Side-chain requirements of a minibinder for KdpE

A surface that mixes hydrophobic groups with charges poses a double problem: a binder must cover the former without depriving the latter of water or a partner. The site considered here, on the transcriptional regulatory protein KdpE, is of this kind, with leucine, tryptophan, alanine and glycine lying among acidic and basic residues. All structures and binding outcomes described here are computed predictions, not measurements.

Target sequence: MSLVLIIEDEAQLARAMQINLRAHGYQAITAGFGADGLKLAAQHPVDIVVVDLGLPDMDGVDVIRGIRGWSSVPIIVLSARHASEDKVDALDAGADDYVTKPFGLDELLARLRAASRRSPGQRETPTVETADFVVDLAARKVVRDGQEVRLTPTEWNILELLVRNAGKLVSQHQLLTQVWGQAYAKETQYLRVYLAQLRRKLEQDPSKPRHLHTEAGMGYRFDP

Starting minibinder, 83 residues: MLRVGPPTISEREFFRRLREILRKYKKSGDAERTFREIKELGAKIGVLVDEGVIFYFRLLVKNKNYEEFAEIVIAFFKRILAQ

Modelled complex:
């Protein structure tokens, strides 16, 4: 049963989230201040963090950065509709998802389910299984139909980045800069070539990918 | 936090030394020295205390509740070492 830490200063909203999450099979604890949230994150085996940016004692972005300093726990941000800068700051600090208030609790639950699939509950065995292949991040190997698939170092680096961000959009810029470096930030043709190669090696039908998706004009996404 | 390399001291010895560092912090109030000592000790148990972890510790010491900080740091390492 997953434990959710809710860091939210509006007591009525925090209680409503806590009640609803418990009704849907989660354990839930709450903190009304960032400082208390940081304490609870270390003291309890938290599986997901939900954090409001507008906290009374500190910037919620610092809470995200603080937790991300030592934990890969999924972090979902709640915020009122604001300038896009707040969303970027939260994601740059390490948040996994951003939800604008007001939100439906069904929407929050869907995002919690998605976040749980990326949970550190998989521990030290970073093996990602799909219907078509298995990625072993520790061994830097991919297996399809019981046989190792040979990847070039560049193909591996792209796959690894996508797999470590499973379910999330990885932008063209992020892929280019992290795999080739800042000087290559505009060389989007490199990505197209390597993604086509990865699909040929890993997808059952490269023309109808089930796992390695293109988000046109934006980037790529891995779905297990 | 990523575990790095084999430990050179036991967990029992690690926590004994950690509690001593935290006790000294309670008396001195010297947070940055305390962070350096924790980082050096962490390396001996195979835990990397890098700038991200230090940033987290800096947030924890803002309220100057030394006993609370000590409790949280002990809990932090217990969780990291249990992984």

The binder initially meets the target through its third and fourth helices. Each candidate is made from, and compared with, the best design so far, called the reference.

1. Relative to the reference, L59R makes a far poorer predicted binder. In binder helix 3, L59 rests against target L38 and D62, whereas the arginine candidate cannot be placed reliably. Although arginine might pair with D62, burying its charge beside L38 probably costs too much.

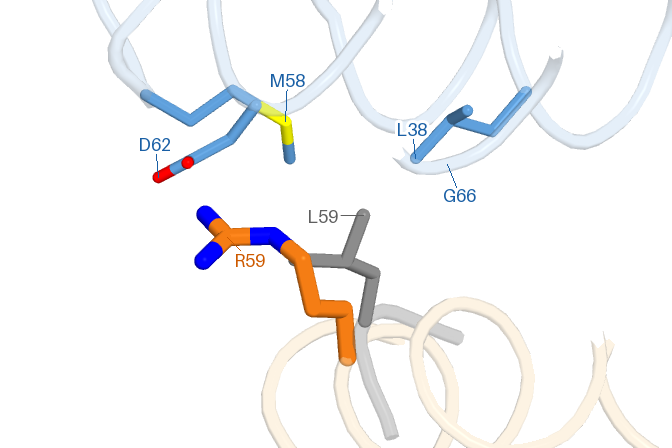
L59R laid onto the earlier pose near target L38, M58, D62 and G66, with the old side chain gray, the new one orange and target residues blue. Dashes in these pictures mark polar contacts in a single prediction; the discussion ignores those that don't recur across predictions.

2. Variant R79D shows a large loss in predicted affinity. From binder helix 4, R79 hydrogen-bonds to the backbone of target A42 and H44 and lies against P45. With aspartate, no dependable pose emerges, plausibly because a short carboxylate cannot donate hydrogen bonds to backbone carbonyls.

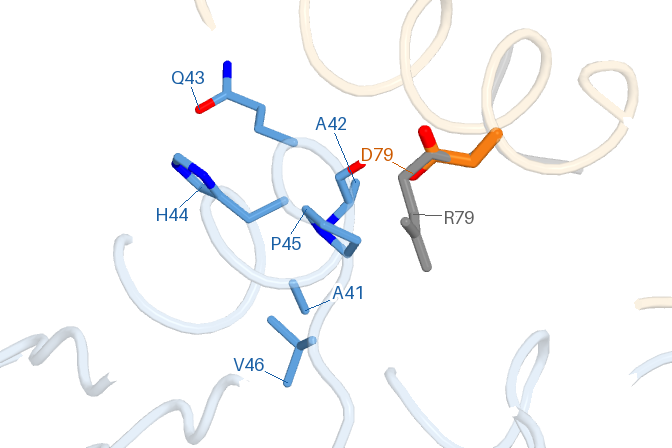
R79D laid onto the earlier pose, beside target residues A41 to V46.

3. In this model, F55W+L60A+I72A appears to leave the binder much worse at binding. Binder F55 lies across target D62, R65 and G66, while L60 meets target L38 and I72 meets target K39. The candidate's placement is uncertain. Crowding by tryptophan or packing lost through the alanines could be responsible, but the effects cannot be separated.

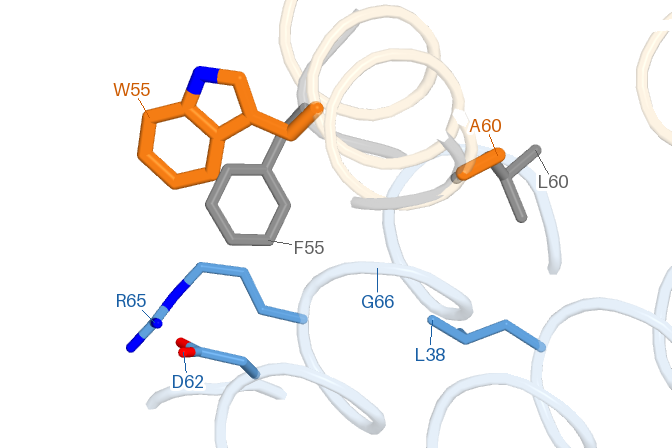
F55W+L60A laid onto the earlier pose, with target L38, D62, R65 and G66.

4. Taken on its own, R79E is predicted to disfavor binding strongly. Again, no well-defined complex replaces the one in which arginine bonds to the target backbone. Glutamate reaches farther than aspartate, so short length alone is unlikely to explain why acids fare badly here.

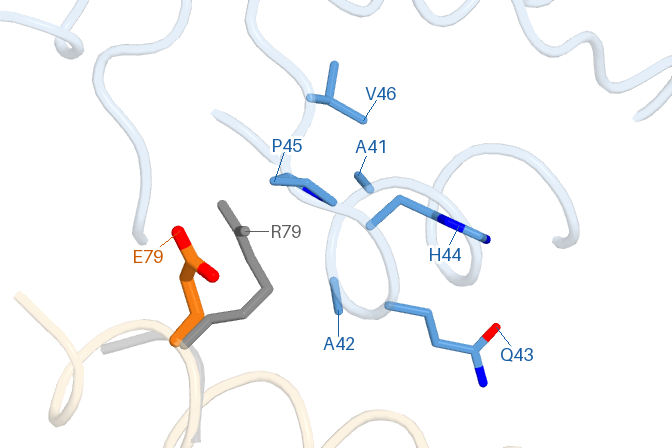
R79E laid onto the earlier pose, beside target residues A41 to V46.

5. For R79Q, the predicted binding verdict is favorable. The pose shifts, and glutamine keeps the backbone hydrogen bonds to target A42 and H44, adds another to A41, and now packs against W70. Like arginine and unlike the acids, its amide is a hydrogen-bond donor, which suggests that donation matters more than positive charge. This candidate becomes the reference.

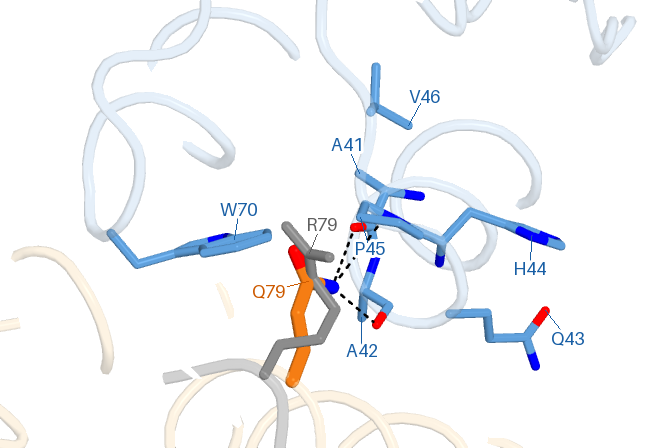
R79Q with target residues A41 to V46 and W70.

6. Compared with the reference, Y56I is expected to make a far poorer binder. In binder helix 3, Y56 contacts target L38, G66 and W70 and hydrogen-bonds to the L38 backbone. The isoleucine candidate has no convincing pose, perhaps because a short, branched chain supplies neither the ring's reach nor its hydroxyl.

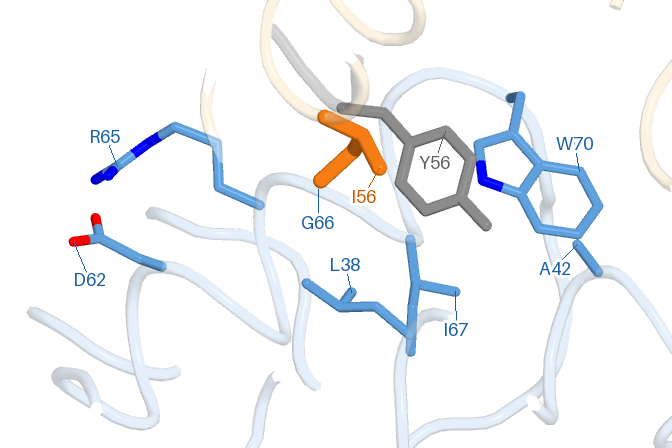
Y56I laid onto the earlier pose, among target residues including L38, G66 and W70.

7. Variant N63Y shows a gain in computed affinity. Binder N63, in helix 3, has no persistent partner, whereas tyrosine reaches target A35 and M58, probably burying more nonpolar surface. Elsewhere, binder V53 gains a backbone hydrogen bond with target G69, and binder K64 meets target A35 and forms a salt bridge with D36. Binder E68 loses both its proximity to the like-charged target D36 and its packing on K39. N63Y is carried forward.

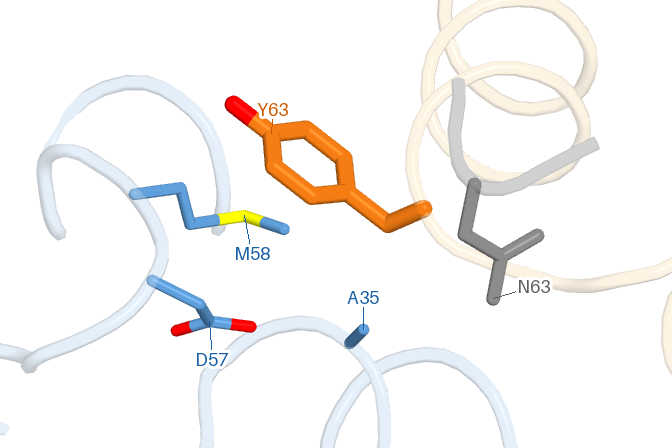
N63Y with target A35, D57 and M58, the old binder laid onto the new pose.

8. In this model, K64L appears to leave binding no better or worse. This binder loop residue exchanges its contact with target A35 and salt bridge with D36 for packing against K39. Binder I72 gains target Q43, while Y63 leaves target A35. These changes may offset one another, and the reference stands.

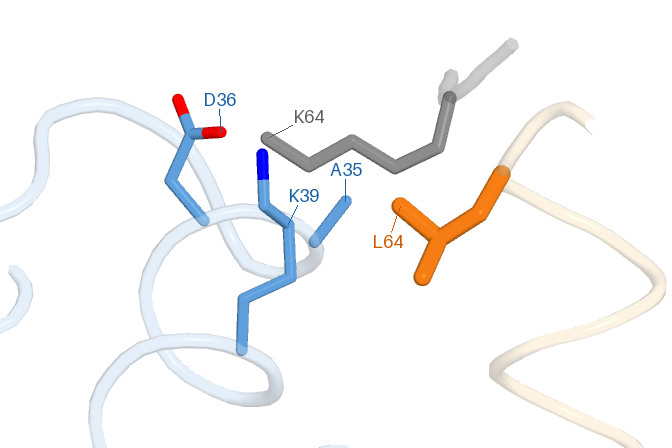
K64L with target A35, D36 and K39.

9. By itself, E68D is predicted to be binding-neutral. In binder helix 4, E68 only grazes target K39, whereas aspartate forms a salt bridge with it. Such a pair may gain little over separately hydrated charges. The mutation is not retained.

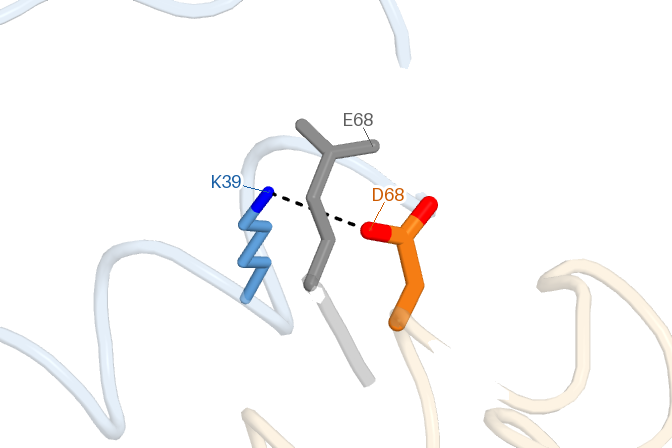
E68D beside target K39.

10. For V53Y, the computed binding verdict is unfavorable. In binder helix 3, the backbone hydrogen bond to target G69 gives way to tyrosine packing against W70 and R150. Binder F76 gains target A42, but binder L2 and Q79 both lose target W70. The larger ring seems to displace more useful contacts than it supplies.

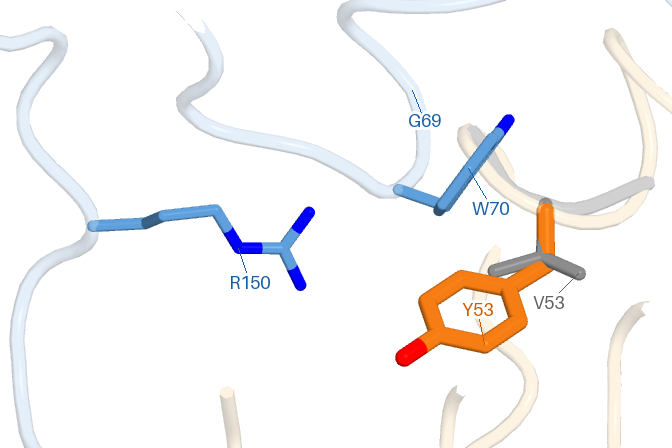
V53Y with target G69, W70 and R150, the old binder laid onto the new pose.

11. Relative to the reference, V53G makes a much poorer predicted binder. The backbone bond to target G69 survives, and although binder L2 loses target W70, binder F55 gains target D62 and Y63 bonds to the backbone of target D57. These contacts do not explain so large a loss; glycine may destabilize the helix.

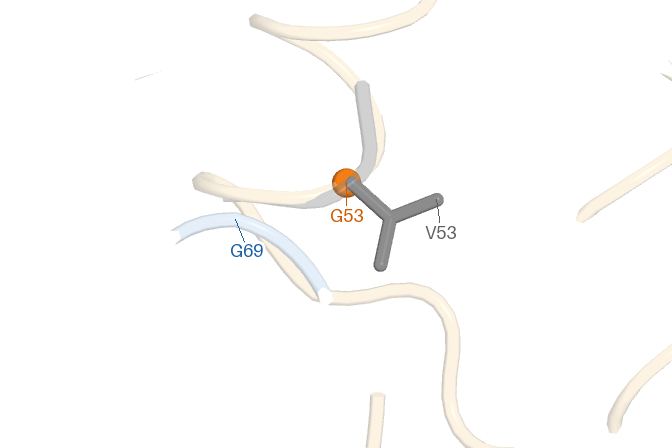
V53G beside target G69, the old binder laid onto the new pose.

12. Variant F55Q shows a loss in modelled affinity. Binder F55 covers target R65 and G66, while glutamine makes no lasting contact. A flat ring probably suits the backbone left exposed by glycine better than a flexible polar chain does. Phenylalanine stays.

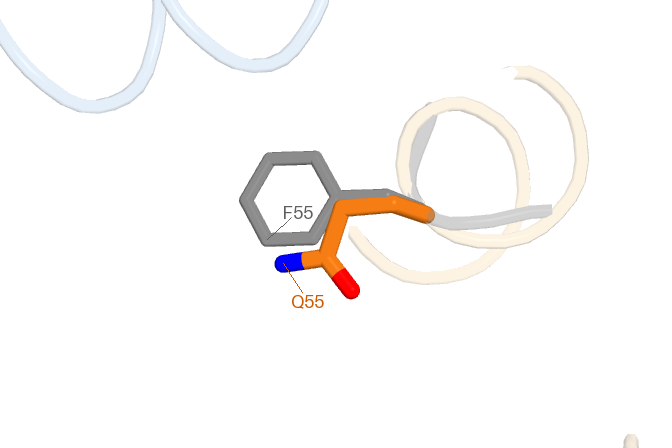
F55Q, the old binder laid onto the new pose, with no target residue close enough to draw.

13. In this model, M1S+K64L+I72T appears to leave the binder better at binding. At the binder's N-terminus, M1 rests on target S71, whereas serine only brushes target E148. Binder L64 keeps target A35 but gives up the D36 salt bridge, and T72 preserves packing on target K39. Binder Y63 loses target A35, and E68 again approaches target D36. These contacts offer no clear explanation. Since K64L alone is neutral, the gain presumably involves the other mutations or the combination. All are carried forward.

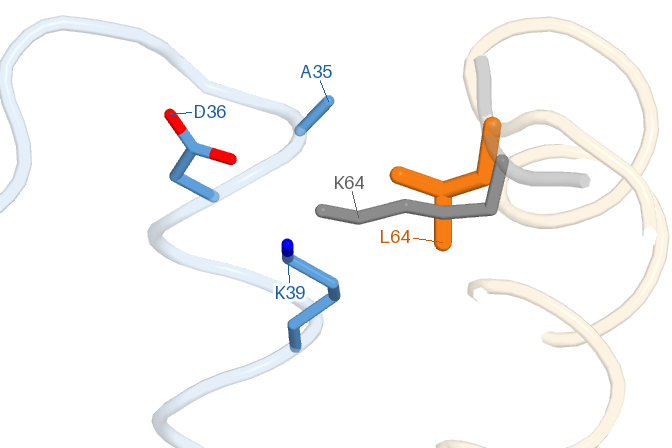
K64L with target A35, D36 and K39.

14. Taken as a set, Y56F+L59F+I80M is predicted to disfavor binding strongly. Binder F56 keeps the ring's contacts and adds target A42, but cannot hydrogen-bond to target L38. Binder F59 trades target L38 for G66; M80, like I80, touches target W70, which binder Q79 now loses. The missing hydroxyl is a plausible cause, consistent with Y56I, but it is not isolated here.

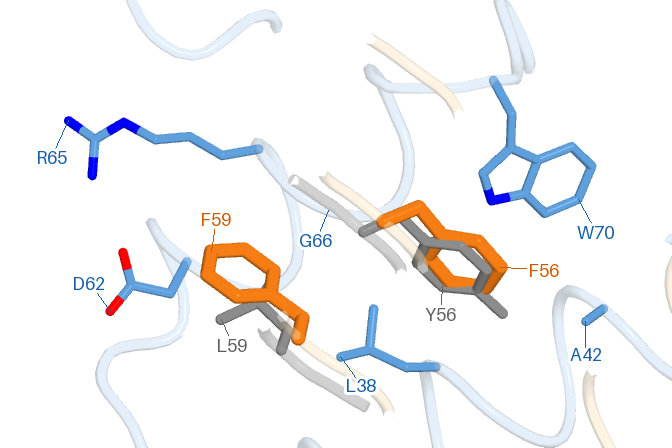
Y56F+L59F among target residues including L38, A42, D62, G66 and W70.

15. For Y63M, the predicted binding verdict is neutral. Binder Y63 touches target M58, and methionine extends this contact to A35 and D57. Binder E68 no longer lies near target D36, while T72 loses target K39. An aromatic ring thus seems unnecessary at this position, and the reference is unchanged.

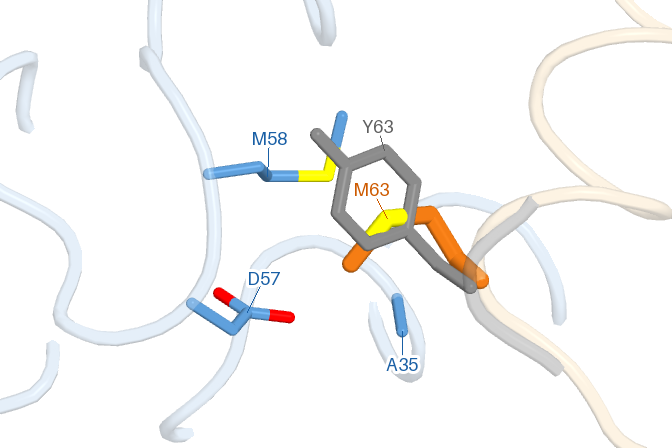
Y63M with target A35, D57 and M58.

The best design overall is candidate 13, which carries M1S+N63Y+K64L+I72T+R79Q. It is predicted to bind far better than the start, with a confidently modelled interface.

Final sequence: SLRVGPPTISEREFFRRLREILRKYKKSGDAERTFREIKELGAKIGVLVDEGVIFYFRLLVKYLNYEEFAETVIAFFKQILAQ

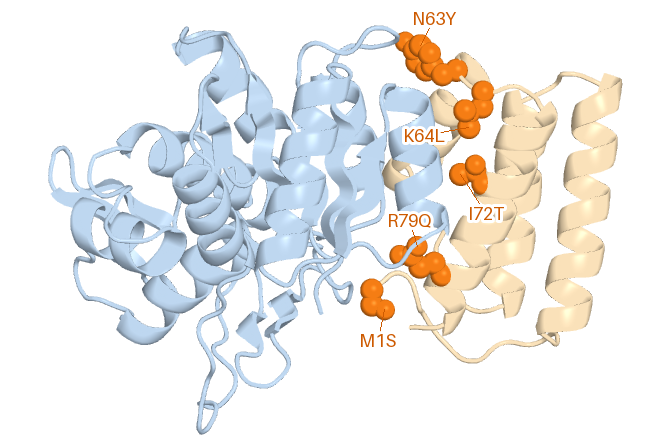
The final complex, with the target pale blue, the binder pale orange and side chains that differ from the start shown as orange spheres.

The predictions favor a binder whose third helix presents a largely nonpolar face: F55 over target R65 and G66, L59 against target L38 and D62, and Y56 contacting target W70 while hydrogen-bonding to the L38 backbone. They prefer valine at binder position 53, beside target G69, and tyrosine or methionine at position 63, against target M58. On the fourth helix, binder F76 and I80 rest on target W70, and position 79 does best with glutamine, a neutral donor to the backbone of target A41, A42 and H44. Salt bridges from binder positions 64 and 68 appear to add little. In the binder, the predictions argue against acids at 79, arginine at 59, glutamine at 55, isoleucine at 56, and glycine or tyrosine at 53.